Interviewer: The target is an HTH cro/C1-type domain-containing protein from Cyanobacteriota.

Target sequence: MSIHKQIINQPEIGQFIYEIRLVMGLTQEELAIILGVTLPTVNRWENGHNKPSKLAVQQIEVLVEKLGEKGQKILAKYHLAT

Starting antibody Fv: VH: QVQLVQSGAEVKKPGSSVKVSCKASGGTSRVRVVSWVRQAPGQGLEWMGWILFRRGYANYAQKFQGRVIITADESSNTAYMELNSLKSEDTAVYYCAKADYSYYGDELYLNPDILGIWGQGTMVTVSS VL: DIVLTQTPLSLPVSLGDQASISCRSSQSLVDDDGITPLHWYLQKPGQSPKLLIYKVSNRASGVPDRFSGSGSGTDFTLKISRVEAEDLGVYFCSQGLQNNKITFGAGTKLELK

In silico complex, binder last:
Amino acid sequence: MSIHKQIINQPEIGQFIYEIRLVMGLTQEELAIILGVTLPTVNRWENGHNKPSKLAVQQIEVLVEKLGEKGQKILAKYHLAT
Amino acid sequence: QVQLVQSGAEVKKPGSSVKVSCKASGGTSRVRVVSWVRQAPGQGLEWMGWILFRRGYANYAQKFQGRVIITADESSNTAYMELNSLKSEDTAVYYCAKADYSYYGDELYLNPDILGIWGQGTMVTVSS
Amino acid sequence: DIVLTQTPLSLPVSLGDQASISCRSSQSLVDDDGITPLHWYLQKPGQSPKLLIYKVSNRASGVPDRFSGSGSGTDFTLKISRVEAEDLGVYFCSQGLQNNKITFGAGTKLELK
């Protein structure tokens, strides 16, 4: 799956990240730890204040793949399944 | 001050598994992320993976994906590393190390890749 | 994986010498927040590694100011202004750029001539 190759704008990308985080049962701080970014960066993404880089989206794809079927369901909700 | 105490040395046969424990004690804050790093005799350091305690989320080096299982028990402040299908090349000292905080601006952030406190190491010998 | 190349692999010194150790990365280590997760450790004979420098140039608690780190992008240096006997051992650089996955350099052994 190559989410980073699709055009995803705010607020949709922030909402997608939020749902992935909730399914994983993570706080924003924990997601930041996993992705290698700061807590304020995750907060700004989820609240629609800025957009993650292509590198950051690639790291989020790793998390989506680990979720298996749950991740595919969320991808379909945001029309990101290929 | 936090200290990491690891389980004792082990001698294993090829094809078996080993599980090393790493218990955090002391200090006022809970340990949140632990890495496992090994060192074969006379060799350098090789990162195996880290675990985020609360959710049990583990991140592994590609070399060990499929052979290593890192787990944690948040209530006992203990991390575990299990290495399966042991070979003689797995003979090494196995260290656990606690992630440290650092500043970004005025706030402290946890950095899984800054290994601030290390355990004493556990020698695992794999021989027939 | 990101490869860290350390030079030299062995650095013979006399006490009081200045020492310089290089760590070069196969790609830039600057993340989305402008942070460079390049760190240095010392492993003294028979001991566990100990953190010396984090994020290129920040000394860990208790590390003497004769240790300094510098560099950017792909090229990094650890310097010791006046080597003392307690500084002998193996120095490792590490990085954790992508999802905080760690790789280490092969190490540089600082030893007496």

Designer: The structures and effects discussed here come from a structural model, so they are plausible predictions that no measurement has verified.

Interviewer: Numbering sequentially along the heavy chain (HC) and light chain (LC), the first round is HC Y57D. What does the tyrosine touch?

Designer: It sits in CDR-H2, against target M24, I34, L63 and K66, and hydrogen-bonds to that lysine. With aspartate, computed binding goes down sharply, and the model cannot place the antibody reliably. A small, charged group is probably a poor substitute for a ring on this largely hydrophobic patch.

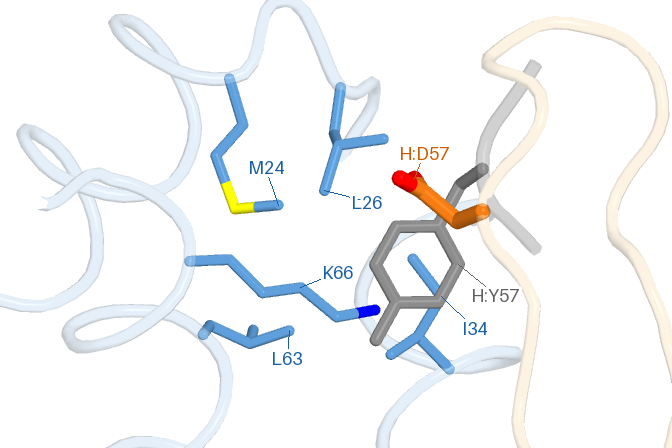
HC Y57D near target M24, I34, L63 and K66, with the old side chain gray, the new one orange and target residues blue. Each close-up shows one of several predicted models, with close polar atoms joined by dashes; the text follows the consensus of the predictions, so the two can differ.

Interviewer: What about LC D33N, in CDR-L1?

Designer: The aspartate rests on target T38 and hydrogen-bonds to T38 and T41. The modelled interface deteriorates. Asparagine still bonds to both threonines and adds R44, but loses the packing and backbone bond at T38. Elsewhere, contacts come and go, including the loss of HC Y57's bond to target K66, so no single cause stands out.

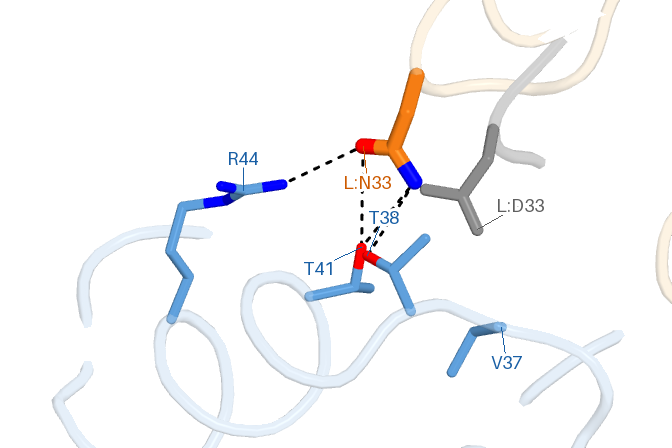
LC D33N beside target T38, T41 and R44.

Interviewer: Next is HC W50I, replacing a CDR-H2 tryptophan that leans on target I34.

Designer: Computed binding goes up, and this becomes the best design so far. Isoleucine makes no lasting target contact, but the pose shifts. HC Y104 reaches target P40, LC Q98 reaches G36, and LC D33 forms a salt bridge with R44, while HC Y57 lets go of M24, L63 and K66. Removing bulk may let the antibody settle into a better position.

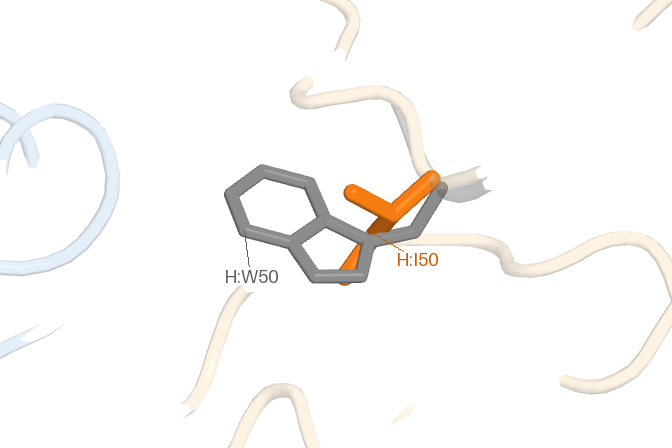
HC W50I, with the old binder overlaid on the new pose.

Interviewer: With that carried forward, what happens with LC D33F+N100S?

Designer: LC D33 now bonds to target T38, T41 and R44. LC N100, in CDR-L3, hydrogen-bonds to the backbone of target I33 and I34 and lies against G36. The variant is expected to be a much weaker binder, with no dependable pose. Serine may be too short to reach that backbone, or phenylalanine too bulky for its site; the pair cannot tell us which.

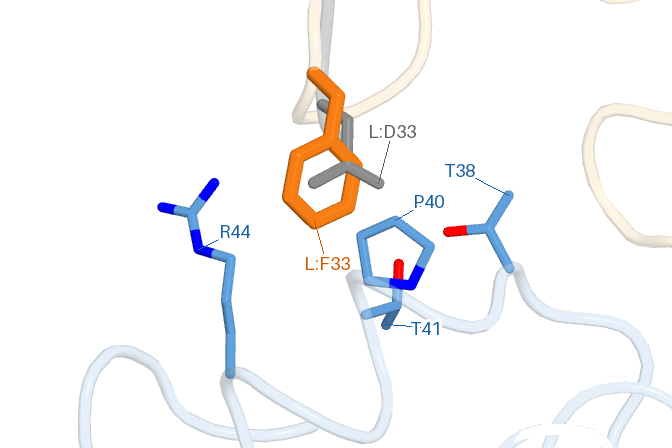
LC D33F near target T38, P40, T41 and R44.

Interviewer: HC V34I+L108K alters CDR-H1 and CDR-H3, at positions with no persistent target contact. Does it matter?

Designer: The modelled interface improves, and both changes join the best design so far. Neither new side chain holds the target either. However, HC Y109 gains contact with target T38 and LC N99 with V37, while LC Q98 eases off G36. The effect is presumably indirect, perhaps through loop shape, and neither change can be credited alone.

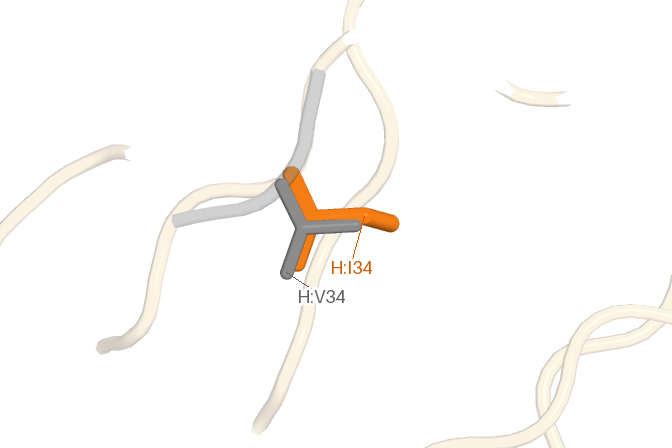
HC V34I, with no target residue near enough to show.

Interviewer: How about HC E107T with LC Q98D?

Designer: The CDR-H3 glutamate only grazes target P40, and the CDR-L3 glutamine brushes G36 and Q59. Computed binding goes down. Threonine now grazes L39 and aspartate G36. HC Y57 gains a bond to the target I34 backbone, but LC N99 stops packing against V37. That loss may contribute, though such light contacts explain little.

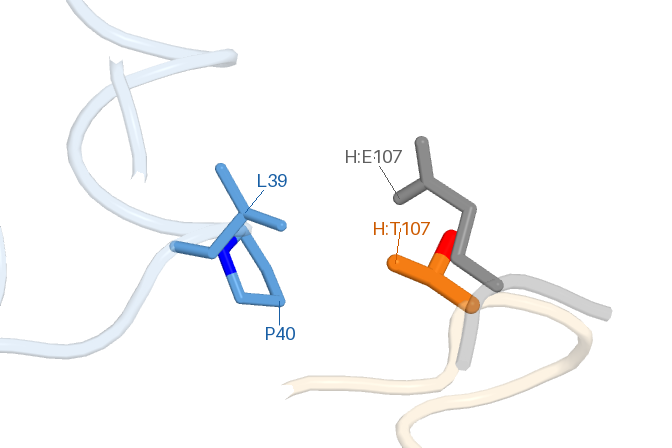
HC E107T beside target L39 and P40.

Interviewer: And HC D113S with LC N99G?

Designer: HC D113, in CDR-H3, has no regular target partner. LC N99, in CDR-L3, nestles against target G36 and V37, bonding backbone to backbone with G36 and through its side chain to the V37 backbone. This design is expected to be a weaker binder. Glycine keeps only the G36 backbone bond, and serine stays clear of the target. Losing the asparagine's hold on this loop is the likelier cause, although it is not isolated.

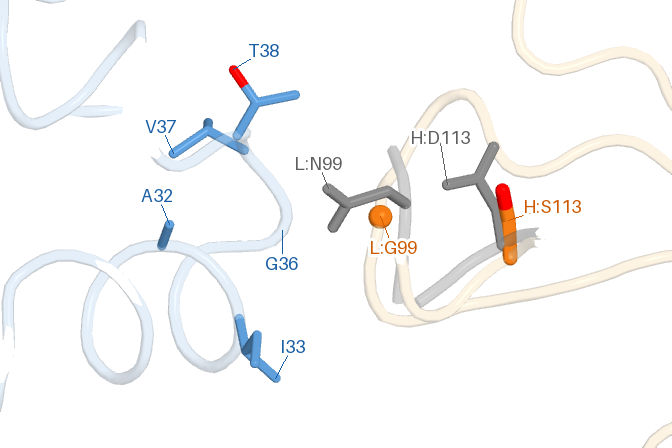
LC N99G with HC D113S, showing target I33, G36, V37 and T38.

Interviewer: The next round pairs HC Y57H with LC D33I. What are those residues doing by now?

Designer: The tyrosine lies against target I34. The aspartate hydrogen-bonds to T41 and forms a salt bridge with R44. Computed binding goes up, making this the best design so far. Histidine preserves the I34 contact, while isoleucine trades the polar bonds for packing against P40. Plausibly a smaller ring suffices at I34, and a branched hydrocarbon suits the proline without the cost of stripping water from a charge. Their separate contributions are unknown.

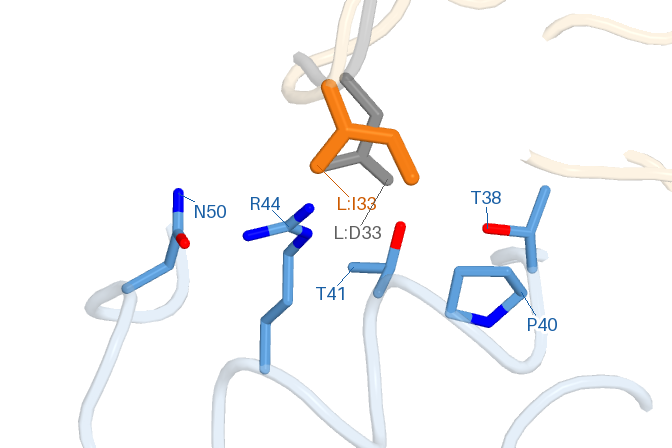
LC D33I among target T38, P40, T41 and R44.

Interviewer: Building on that, what does HC Y104K with LC I35P do?

Designer: The CDR-H3 tyrosine rests against target P40 and R44, while the CDR-L1 isoleucine just skims T38. The modelled interface deteriorates badly, leaving no trustworthy pose. Lysine would remove a flat packing surface and bring positive charge near an arginine. Proline could also distort CDR-L1.

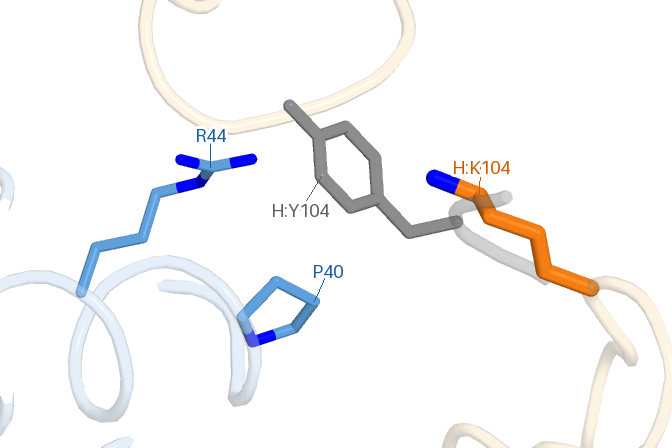
HC Y104K overlaid on the earlier pose, near target P40 and R44.

Interviewer: Then HC L110K with LC N100Y?

Designer: The CDR-H3 leucine presses on target E29, and the asparagine still holds the backbone of I33 and I34 beside G36. Computed binding drops steeply, and the model finds no convincing placement. Lysine near a glutamate might seem attractive, but tyrosine probably cannot reproduce the small amide's close backbone bonds. That would fit the earlier serine result, though both came with another change.

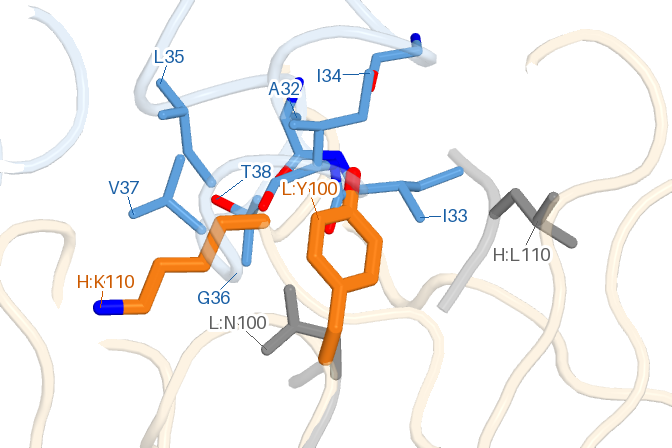
LC N100Y with HC L110K on the earlier pose, showing target E30, I33, I34 and G36.

Interviewer: What about HC L52F with LC I35V, which keeps both positions hydrophobic?

Designer: The CDR-H2 leucine fits against target E30 and I33, and the isoleucine lightly meets T38. We expect a far weaker binder. Phenylalanine retains only I33, and valine makes no lasting contact. CDR-L1 picks up target R44 and N50, but HC L110 loses E29 and HC P112 loses I33. The larger ring may push the heavy chain off this helix, though the valine could share the blame.

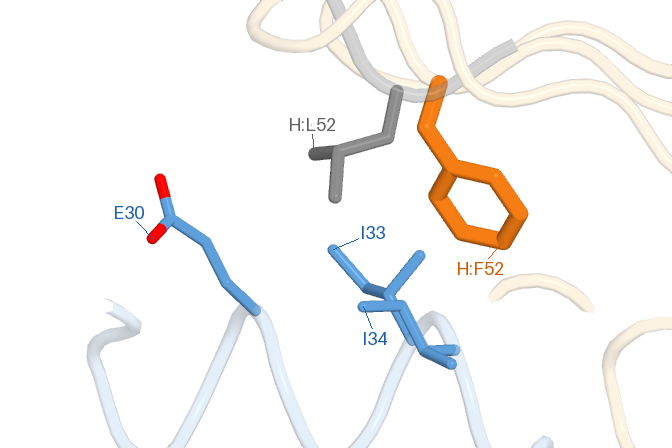
HC L52F beside target E30, I33 and I34.

Interviewer: Next comes HC Y104D+K108S. The tyrosine covers target P40 and R44, and the lysine has no stable partner.

Designer: Computed binding goes down a long way. Neither replacement keeps in touch with the target, so aspartate forms no steady salt bridge with R44. Since variants with either charge at HC 104 fare poorly, the ring's packing probably matters more than charge pairing.

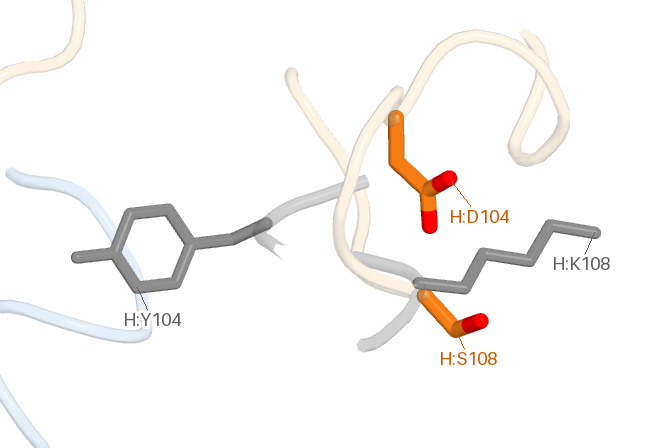
HC Y104D+K108S, with the old binder overlaid on the new pose.

Interviewer: What if the combination is HC V33D+Y104D?

Designer: HC V33, in CDR-H1, sits at the fringe of target I33, and the tyrosine again covers P40 and R44. The modelled interface deteriorates severely, with no reliable pose. Losing the ring is again a suspect, and a charge beside the hydrophobic target I33 may add to the damage.

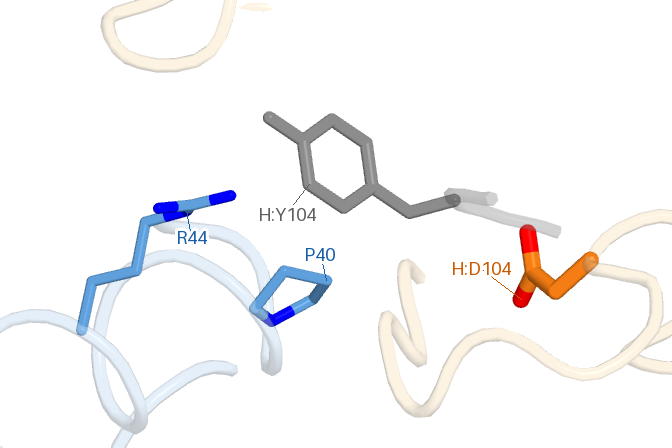
HC Y104D overlaid on the earlier pose, near target P40 and R44.

Interviewer: How does LC N99L do alone?

Designer: The asparagine lies against target G36 and bonds to the backbone of G36 and V37. Leucine is expected to give a much weaker binder. It keeps the G36 backbone bond and packs against both residues, but cannot make the side-chain bond to V37. Its neighbor LC N100 also loses its bonds to target I33 and I34, and new contacts from HC N59 and CDR-L1 do not compensate. As with glycine, the missing amide seems important, here perhaps for positioning the whole loop.

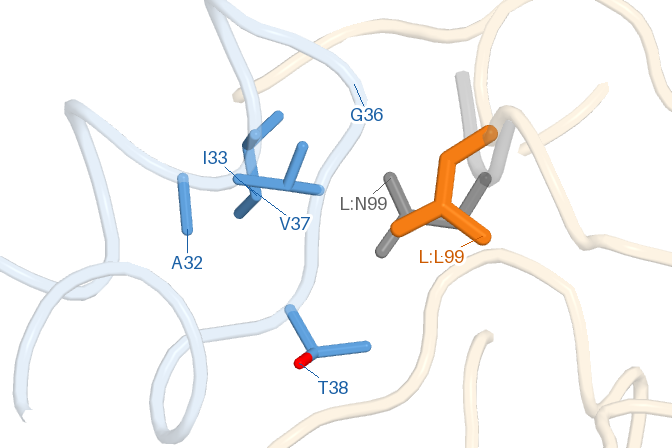
LC N99L near target I33, G36, V37 and T38.

Interviewer: And HC L52P+R55L, both in CDR-H2?

Designer: The leucine contacts target E30 and I33. The arginine hydrogen-bonds to the G25 backbone, lies along L26 and E30, and forms a salt bridge with E30. Computed binding goes down heavily, and no credible pose emerges. Leucine cannot supply the arginine's polar bonds, and proline may bend the loop, so either could be responsible.

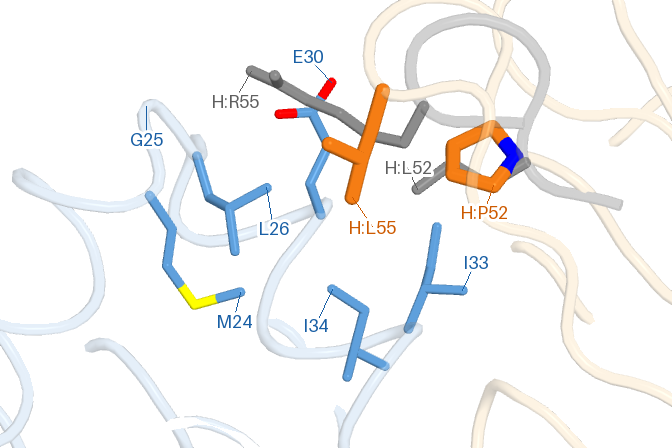
HC L52P+R55L near target G25, L26, E30 and I33.

Interviewer: HC R54T replaces the neighboring arginine, which also leans on target E30 and forms a salt bridge with it. What follows?

Designer: Computed binding is essentially unchanged, so the best design so far stays. Threonine hydrogen-bonds to E30, and LC I33 gains contact with target R44. This salt bridge appears replaceable, perhaps because HC R55 already pairs with the same glutamate.

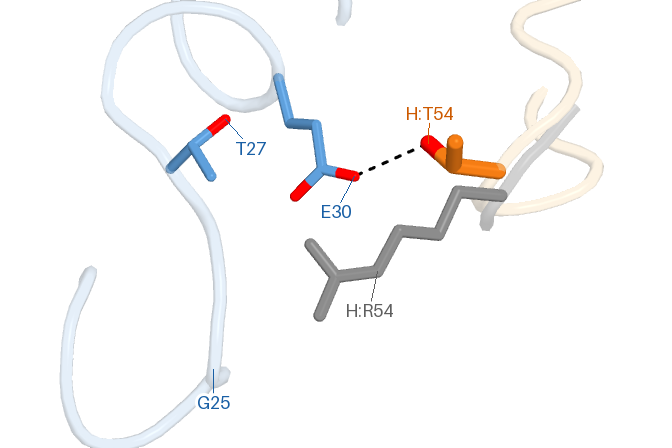
HC R54T beside target G25, T27 and E30.

Interviewer: Which design comes out best overall?

Designer: The one carrying HC V34I+W50I+Y57H+L108K and LC D33I. It is expected to be a much stronger binder than the start, and its interface is modelled with confidence.

Final sequence: VH: QVQLVQSGAEVKKPGSSVKVSCKASGGTSRVRVISWVRQAPGQGLEWMGIILFRRGHANYAQKFQGRVIITADESSNTAYMELNSLKSEDTAVYYCAKADYSYYGDEKYLNPDILGIWGQGTMVTVSS VL: DIVLTQTPLSLPVSLGDQASISCRSSQSLVDDIGITPLHWYLQKPGQSPKLLIYKVSNRASGVPDRFSGSGSGTDFTLKISRVEAEDLGVYFCSQGLQNNKITFGAGTKLELK

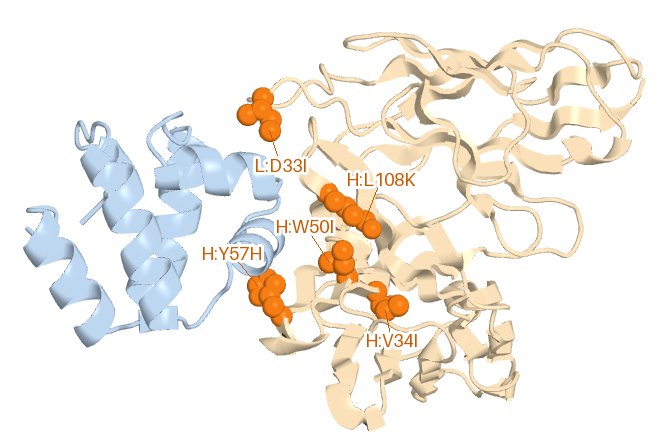
The final complex, with the target pale blue, the binder pale orange and side chains that differ from the start as orange spheres.

Interviewer: So what does this target want from a binder?

Designer: The predictions favor small amides at LC N99 and N100, bonding to the target backbone from I33 to V37. Around target P40 they favor packing, with tyrosines at HC 104 and 109 and isoleucine at LC 33. Along the target helix bearing E29, E30, I33 and I34, the favored design uses leucines at HC 52 and 110, proline at HC 112 and a ring at HC 57. Arginines at HC 32 and 55 meet target E29 and E30, while HC 54 also tolerates threonine.

The predictions argue against tryptophan's bulk at HC 50, aspartate at HC 57 and leucine at LC 99. With less certainty, because those changes came in pairs, they also disfavor charge at HC 104, phenylalanine or proline at HC 52, and replacing LC N100.